Reading the interface of a minibinder for a UPF0102 protein

The target is UPF0102 protein PvtlMGM1_1493, from Bacteroidales: MAEHNDFGQWGERVAADFLEQKGYGIMRRNWRFGHRDIDIIAVDRDTLVIAEVKTRAGNTLTEPETAVDSRKMRSLAMAANAFVKKHGIDAPIRFDIIAVTGASGGEYSINHIKDAFTPLPY

The starting design is a 67-residue minibinder: MDFFAQALKIARAAKETKSPKKKVQLEELAQTALNYGNRVMNNGDLSDEQIEEIRAEIMERYYEIIA

Structure prediction before any mutation:
């Protein structure tokens, strides 16, 4: 159903706009490496930022917005390494979470958690 | 050097310079490189020859600024 994709896509657009308003440069959205996806790849000054977007309706609380399991951390790290190798990037990498709570066309809030996790050895 | 790699290199120089004028120039150039990186990834309306020419022009300008 297109409505499920629209909610997630809305959250990602909101997150990208938020980062741009904070002065980040957006390099890529929805970058795929095999079965792995990175929601947003951005630049904060001299740091490459890998941002995971979590979108939820304001009337539900299903999980802590800071929770990222070890498999997801490893997946993001592998995809981030592939991206930097592809483009010859030599920069520090930071992993952020952007939690968007609310609804398209209504009120929403954003919680940007910088340096939310450090990928563990895999 | 790839446009995204150029953008990060130039952004690093912008962070490190003590010159406010150079900082602004480098930030603008980094954004230009970033925009070209996105343009190449998203629509591909530039030929390989145009891409190489623009990459070279960006680095030429970079070295002029930091000189």
């Amino acid at each position: 159903m297109a409505e499920h994709n629209d909610f997630g896509q809305w959250g990602e657009r909101v997150a990208a706009d938020f980062l741009e308003q904070k002065g980040y440069g957006i390099m890529r959205r929805n970058w795929r490496f095999g079965h792995r996806d990175i929601d947003i790849i951005a630049v904060d000054r001299d740091t490459l930022v890998i941002a995971e977007v979590k979108t939820r309706a304001g009337n539900t609380l299903t999980e802590p917005e800071t929770a990222v399991d070890s498999r997801k951390m490893r997946s993001l790290a592998m995809a981030a390494n592939a991206f930097v190798k592809k483009h010859g990037i030599d920069a520090p990498i930071r992993f952020d979470i952007i939690a968007v709570t609310g609804a398209s066309g209504g009120e929403y809030s954003i919680n940007h958690i910088k340096d939310a996790f450090t990928p563990l050895p895999y | 050097m790839d446009f995204f790699a150029q953008a990060l290199k130039i952004a690093r120089a912008a962070k490190e310079t003590k010159s406010p004028k150079k900082k602004v120039q480098l930030e603008e150039l980094a954004q230009t490189a970033l925009n070209y990186g996105n343009r190449v990834m998203n629509n591909g309306d530039l030929s390989d020859e145009q891409i190489e020419e623009i990459r070279a022009e960006i680095m030429e300008r970079y070295y002029e600024i930091i000189a």

The target site has a hydrophobic patch (M27, V43, L48, F83, I89, A91) bordered by acidic D46 and D90, basic R28, R45 and K86, and H87. At the start, binder F4 and L8 in helix 1 rest on the patch, binder R12 and K15 meet target D46, and binder D2 hydrogen-bonds to target H87. Helix 2 brings binder L34, N38, M41 and N42 against the target strand from G25 to R28.

Every structure described here, and every gain, loss or tie, is computed rather than measured. Each mutant swaps binder residues in the running best, initially the starting design, and is compared with it.

1. What does A7Y, in helix 1, do? Result: Predicted affinity is about unchanged, and the swap is not kept. Binder A7 has no lasting contact, whereas tyrosine reaches target M27, and binder M41 picks up target W31. These gains may be offset as binder K15 loses its packing and salt bridge with target D46 and binder L34 leaves target G25.

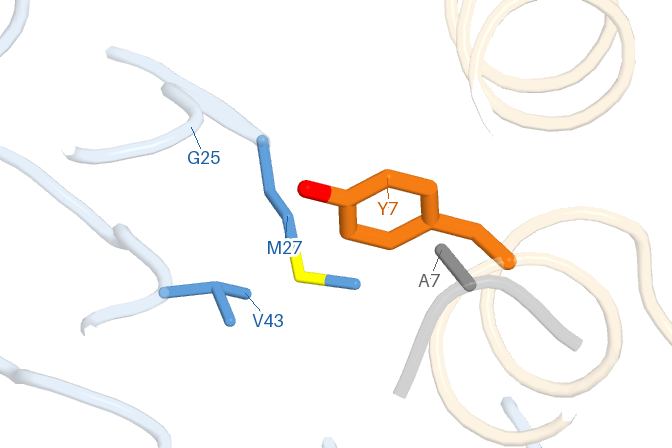
Binder swap A7Y, with the old side chain in gray, the new one in orange, and target G25, M27 and V43 in blue. Dashes in these pictures mark polar contacts in a single prediction; a bond that most other predictions lack is treated as absent in the text.

2. How does N38F, in helix 2, fare? Result: The mutant scores below the running best and is dropped. Binder N38 hydrogen-bonds to the backbone of target I26, which a phenylalanine side chain cannot do. The mutant has no reliable placement on the target, so blaming that bond is an inference.

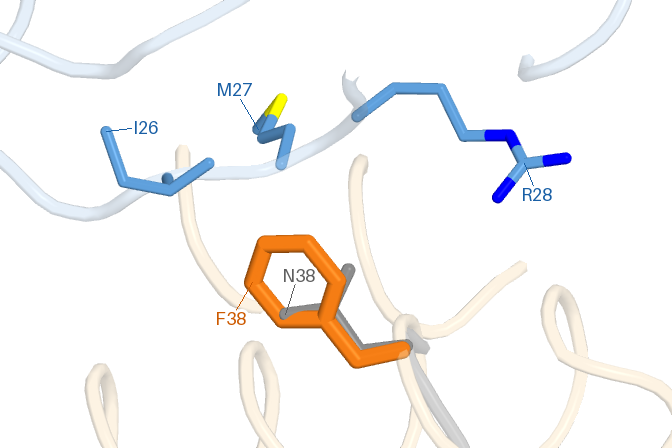
N38F laid onto the earlier design's pose, beside target I26, M27 and R28.

3. What follows from A5L+L8Y+M41Y, across helices 1 and 2? Result: This mutant underperforms in silico and is set aside. Beforehand, binder A5 grazes target H87, G88 and I89, binder L8 sits on the hydrophobic patch, and binder M41 lies against target R28. The larger side chains may crowd the interface, but the binding geometry is uncertain and no single swap can be blamed.

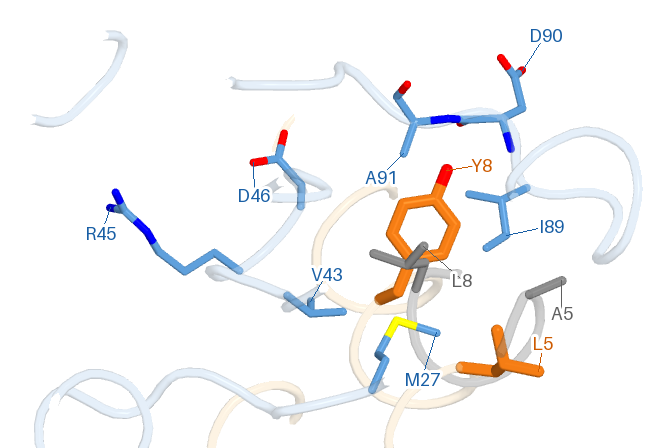
L8Y and A5L near target M27, V43, D46, I89 and A91.

4. What is the effect of L8F, in helix 1? Result: It is predicted to boost binding greatly and becomes the running best. Phenylalanine keeps leucine's contacts with target M27, V43, I89 and A91 and adds target D46, T47 and L48, suggesting that the broad ring fills the patch more completely. Binder F4 gains target I89, binder A11 meets target D46, and binder R12 forms a salt bridge with target D90. Binder K15 and L34 give up some packing.

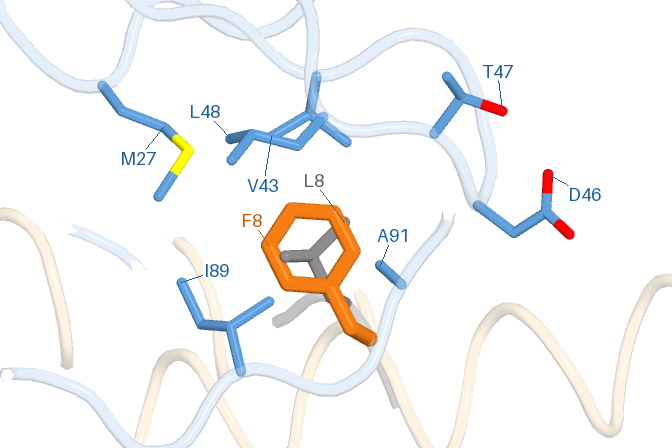
L8F among target M27, V43, D46, T47, L48, I89 and A91.

5. How does F8T+K15D+N38F, spanning helices 1 and 2, compare? Result: Predicted affinity decreases sharply, so the L8F design stays. The swaps remove the ring from the patch, put an acid where binder K15 pairs with acidic target D46, and take away the amide that bonds to target I26. Any of these could contribute, and no dependable pose emerges.

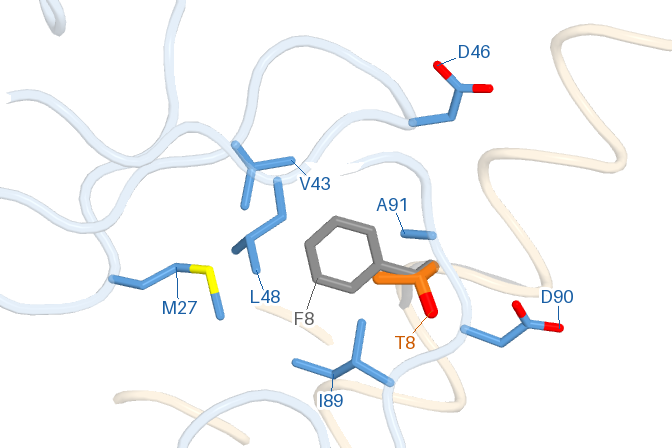
F8T superimposed on the earlier design's pose, with target M27, V43, L48 and I89.

6. What happens with F8I, in helix 1? Result: It is predicted to diminish binding, and F8 is retained. Isoleucine still touches target M27, V43, I89 and A91 but misses target D46, T47 and L48. Binder R12 moves its salt bridge from target D90 to D46, and binder A11 shifts to target R45. Hydrophobicity alone seems unable to replace the ring's reach.

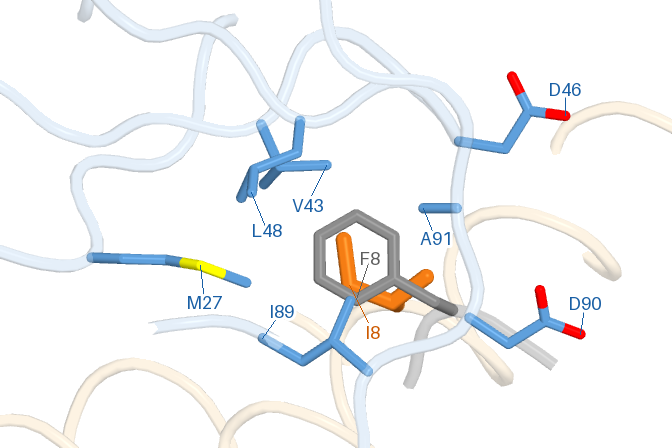
F8I beside target M27, V43, D46, L48, I89 and A91.

7. Where does A11S, in helix 1, stand? Result: It scores below the running best and is not adopted. Serine lies against target D46 just as alanine does, while binder R12 loses its salt bridge to target D90. A hydroxyl may be costly to enclose without a hydrogen-bond partner, though the contacts leave the cause open.

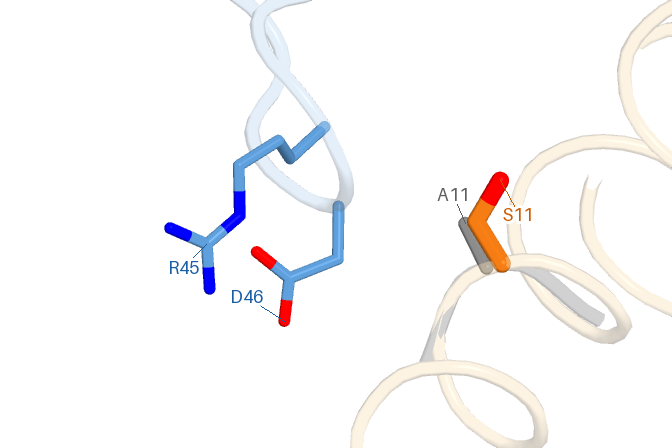
A11S next to target R45 and D46.

8. What does A5I+F8N+M41A, in helices 1 and 2, do? Result: The mutant underperforms by a wide margin in silico and is discarded. It enlarges binder A5 at the rim, replaces the ring on the patch with a small polar amide, and trims the side chain covering target M27 and R28. Lost hydrophobic packing is a plausible cause, but the swaps are not separated and the pose is unresolved.

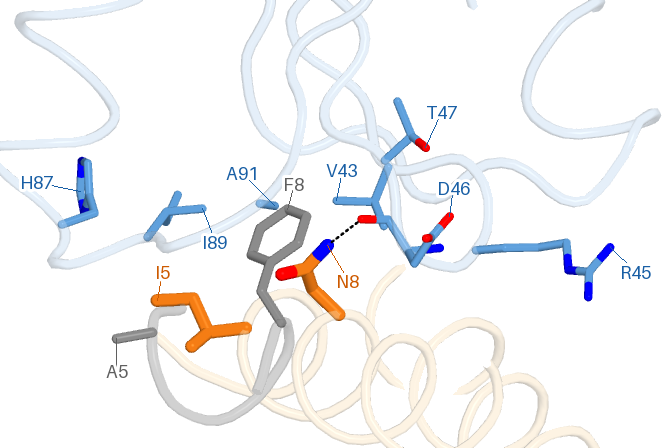
F8N and A5I with target V43, D46, H87, I89 and A91.

9. How does A5L+R12N+L34M, in helices 1 and 2, fare? Result: It scores about level with the running best, which stays in place. The binder shifts its pose: its L5 rests on target I89, its M34 trades target M27 for G25 while keeping V43, and its N12 lacks arginine's bonds to target D90. Binder D2 and F4 leave target H87, while binder M1 reaches target M27 and H87. The new contacts may compensate for those lost.

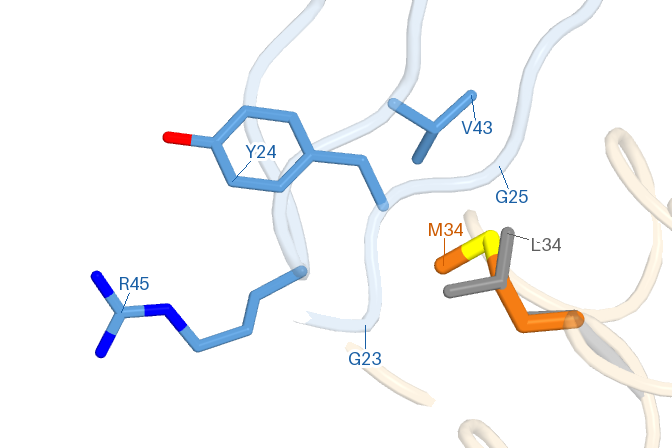
L34M with the old binder laid onto the new pose, near target G23, Y24, G25, V43 and R45.

10. What comes of F4R, in helix 1? Result: Predicted affinity decreases greatly, and the swap is rejected. Binder F4 nestles among target M27, F83, H87 and I89. Arginine would bring a charge into this largely nonpolar spot while removing the ring, a likely explanation, although the mutant cannot be placed with confidence.

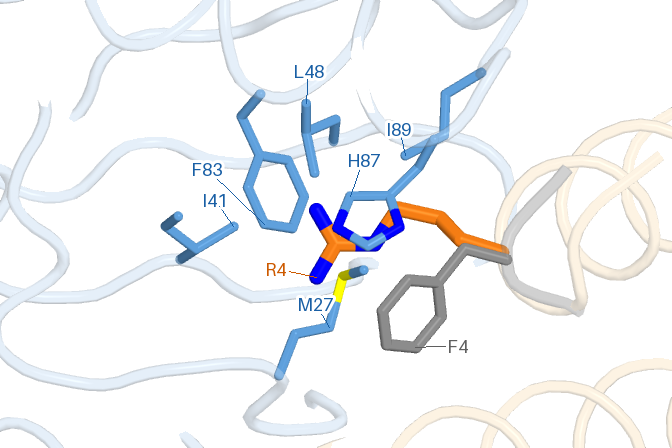
F4R overlaid on the earlier design's pose, among target M27, F83, H87 and I89.

11. What happens with M41E, in helix 2? Result: The mutant outperforms the running best in silico and replaces it, carrying L8F+M41E forward. Methionine lies against target M27 and R28, whereas glutamate touches target R28 and H87 and forms salt bridges with target R28 and K86. A negative charge appears to suit this basic edge of the site.

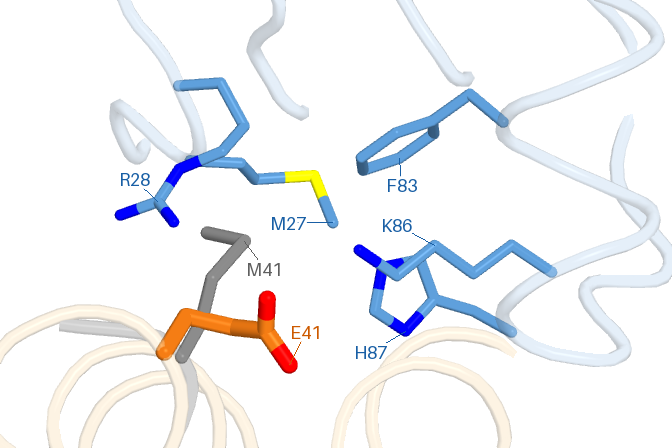
M41E with target M27, R28, F83, K86 and H87.

12. Where does F4S+F8E+N38L, across helices 1 and 2, stand? Result: It scores far below the running best and goes no further. The rings on the hydrophobic patch give way to a small polar group and an acid, and leucine cannot reproduce the hydrogen bond to target I26. No trustworthy pose is found, and each swap's share of the loss is unknown.

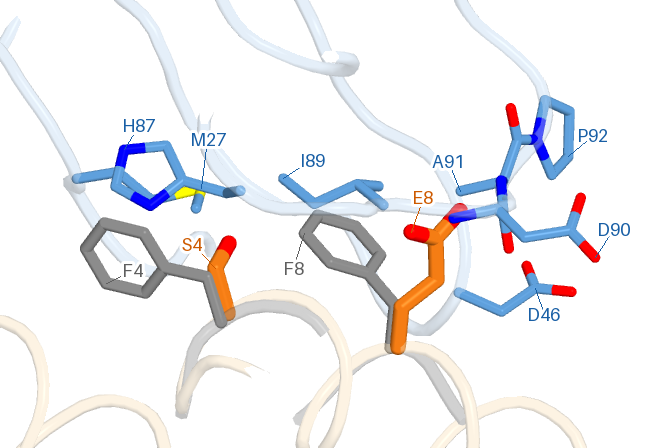
F8E and F4S laid onto the earlier design's pose, near target M27, D46, H87, I89 and D90.

13. What is the effect of A5T+F8I+K15R, all in helix 1? Result: The combination is predicted to diminish binding severely and is dropped. F8I, unfavorable alone in mutant 6, probably contributes. Arginine could in principle preserve the salt bridge to target D46, and threonine adds bulk near target H87 to I89, but with the pose uncertain their roles cannot be read.

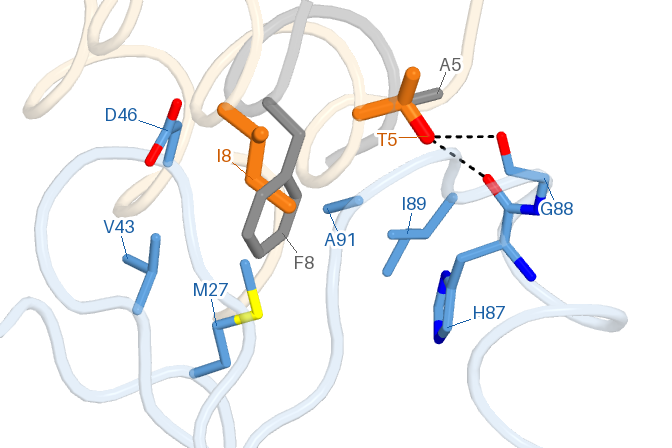
F8I and A5T beside target M27, V43, H87, G88 and I89.

14. What does R12N, in helix 1, do alone? Result: Predicted affinity decreases steeply, so R12 stays. Arginine forms a salt bridge with target D90 and hydrogen-bonds to its backbone, while the shorter, neutral asparagine only brushes target D46. Reach to that loop seems important in this pose. In mutant 9, the accompanying swaps and shifted pose may have masked the loss.

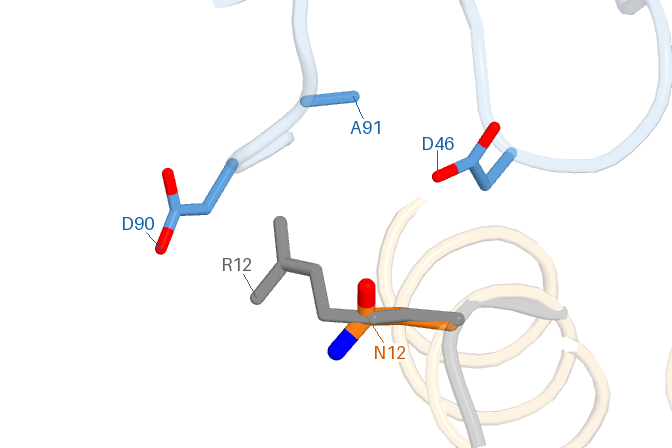
R12N near target D46, D90 and A91.

15. How does A11M, in helix 1, compare? Result: It underperforms heavily in silico and is not kept. Alanine sits against target D46, whereas methionine extends to target G25, M27 and V43. Other contacts appear too, but binder F4 loses target I89, binder F8 loses target T47, and binder R12 loses its hydrogen bond to the target D90 backbone. The long side chain probably nudges the helix out of a more favorable position.

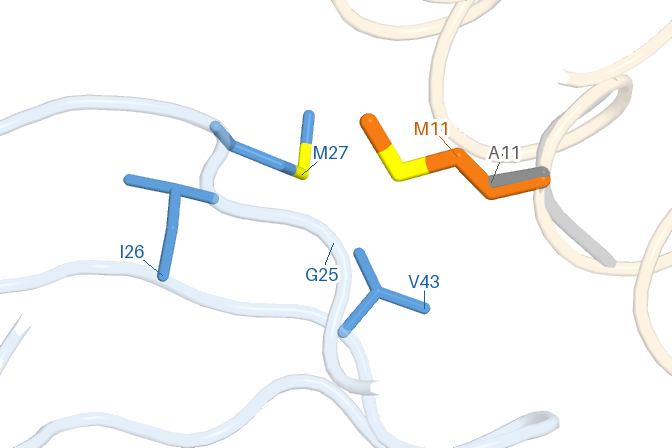
A11M with the old binder overlaid on the new pose, beside target G25, I26, M27 and V43.

16. What does A7Y, in helix 1, do in the L8F+M41E design? Result: Predicted affinity increases, making this the running best. Where alanine has no stable contact, tyrosine leans on target V43 and R45 and hydrogen-bonds to the R45 backbone. This apparently outweighs binder R12 losing its salt bridge to target D90 and binder L34 leaving target V43. In mutant 1 the same tyrosine meets target M27 instead, so its value seems to depend on the surrounding interface.

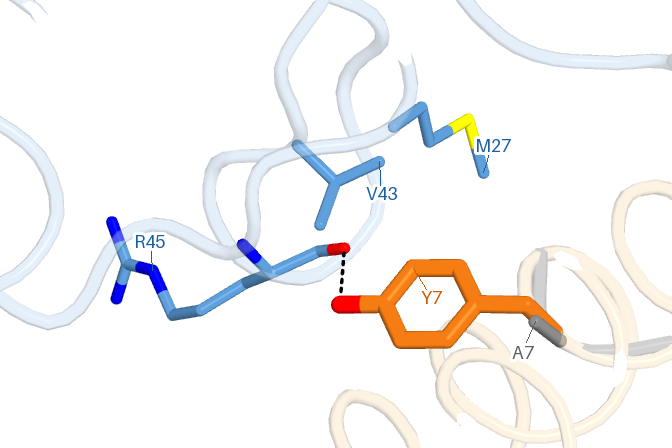
A7Y with target M27, V43 and R45.

17. What follows from F4Y+N42D+Q50E, in helices 1, 2 and 3 respectively? Result: The mutant scores above the running best and takes its place. Binder Y4 keeps the ring's packing and adds a hydrogen bond to the backbone of target M27, a residue binder N38 now also touches. Binder D42 forms a salt bridge with target R28, which asparagine only skims by this stage. Binder position 50 has no lasting target contact either way. The new bonds are plausible contributors, but no swap is tested alone.

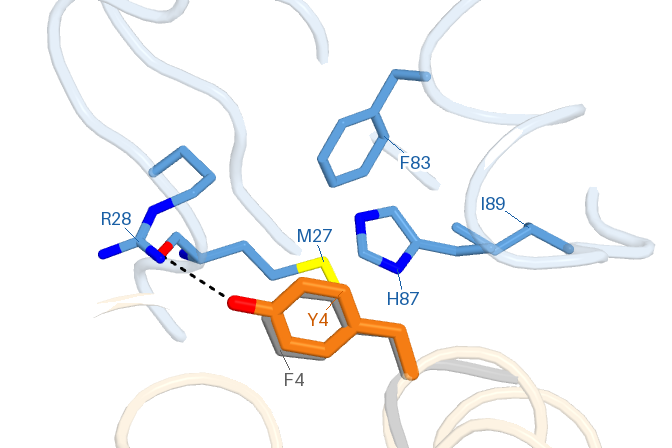
F4Y among target M27, R28, F83, H87 and I89.

18. How does Q6L, in helix 1, fare? Result: Predicted affinity holds roughly steady, and the running best is unchanged. Neither glutamine nor leucine makes a persistent contact with the target, so the added hydrophobic surface presumably has nothing to work against.

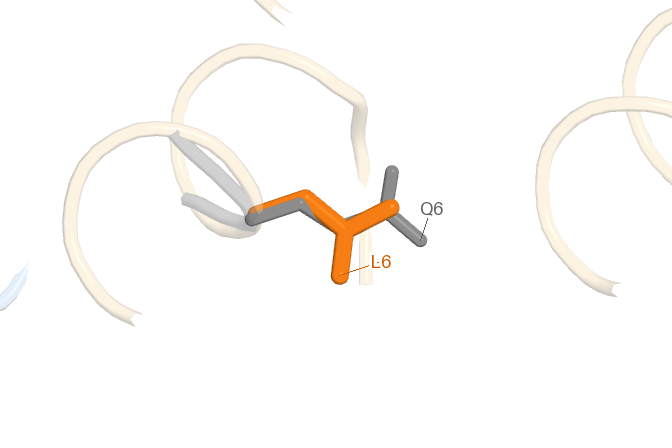
Q6L, with no target residue close enough to be drawn.

The overall best is mutant 17, which carries F4Y+A7Y+L8F+M41E+N42D+Q50E and scores far above the starting design, with a confidently predicted interface.

Its sequence is: MDFYAQYFKIARAAKETKSPKKKVQLEELAQTALNYGNRVEDNGDLSDEEIEEIRAEIMERYYEIIA

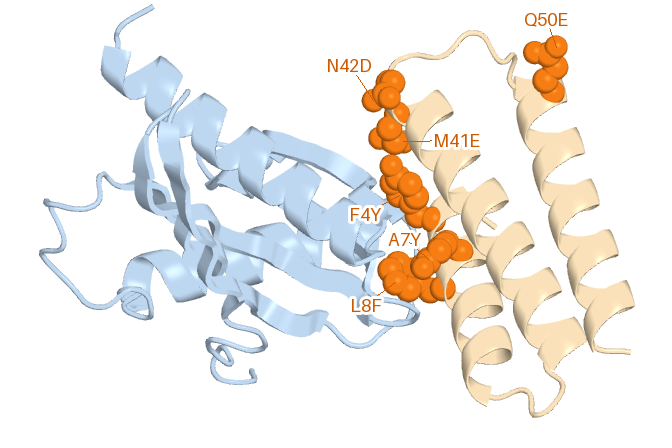
The whole final complex, with the target in pale blue, the binder in pale orange, and side chains that differ from the start as orange spheres.

Against this target, the predictions favor aromatic rings on the hydrophobic patch. Phenylalanine at binder position 8 has the clearest support, and position 4 suits phenylalanine or a tyrosine that also bonds to the target M27 backbone. With F8 and E41 present, tyrosine at binder position 7 extends the interface to target V43 and R45, while position 11 does best as alanine among the residues tried.

Around the patch, the predictions favor complementary charges and hydrogen bonds to the target backbone. Binder R12 reaches the backbone of target D90, binder K15 pairs with target D46, and binder N38 bonds to the backbone of target I26. An acid at binder position 41 suits the edge formed by target R28 and K86, and another at 42 may help, though it is tested only in combination.

The changes predicted to be worth avoiding are arginine at binder position 4, a smaller side chain in place of F8, serine or methionine at 11, asparagine alone at 12, and phenylalanine at 38. Polar residues at position 8 also score poorly, though always alongside other swaps.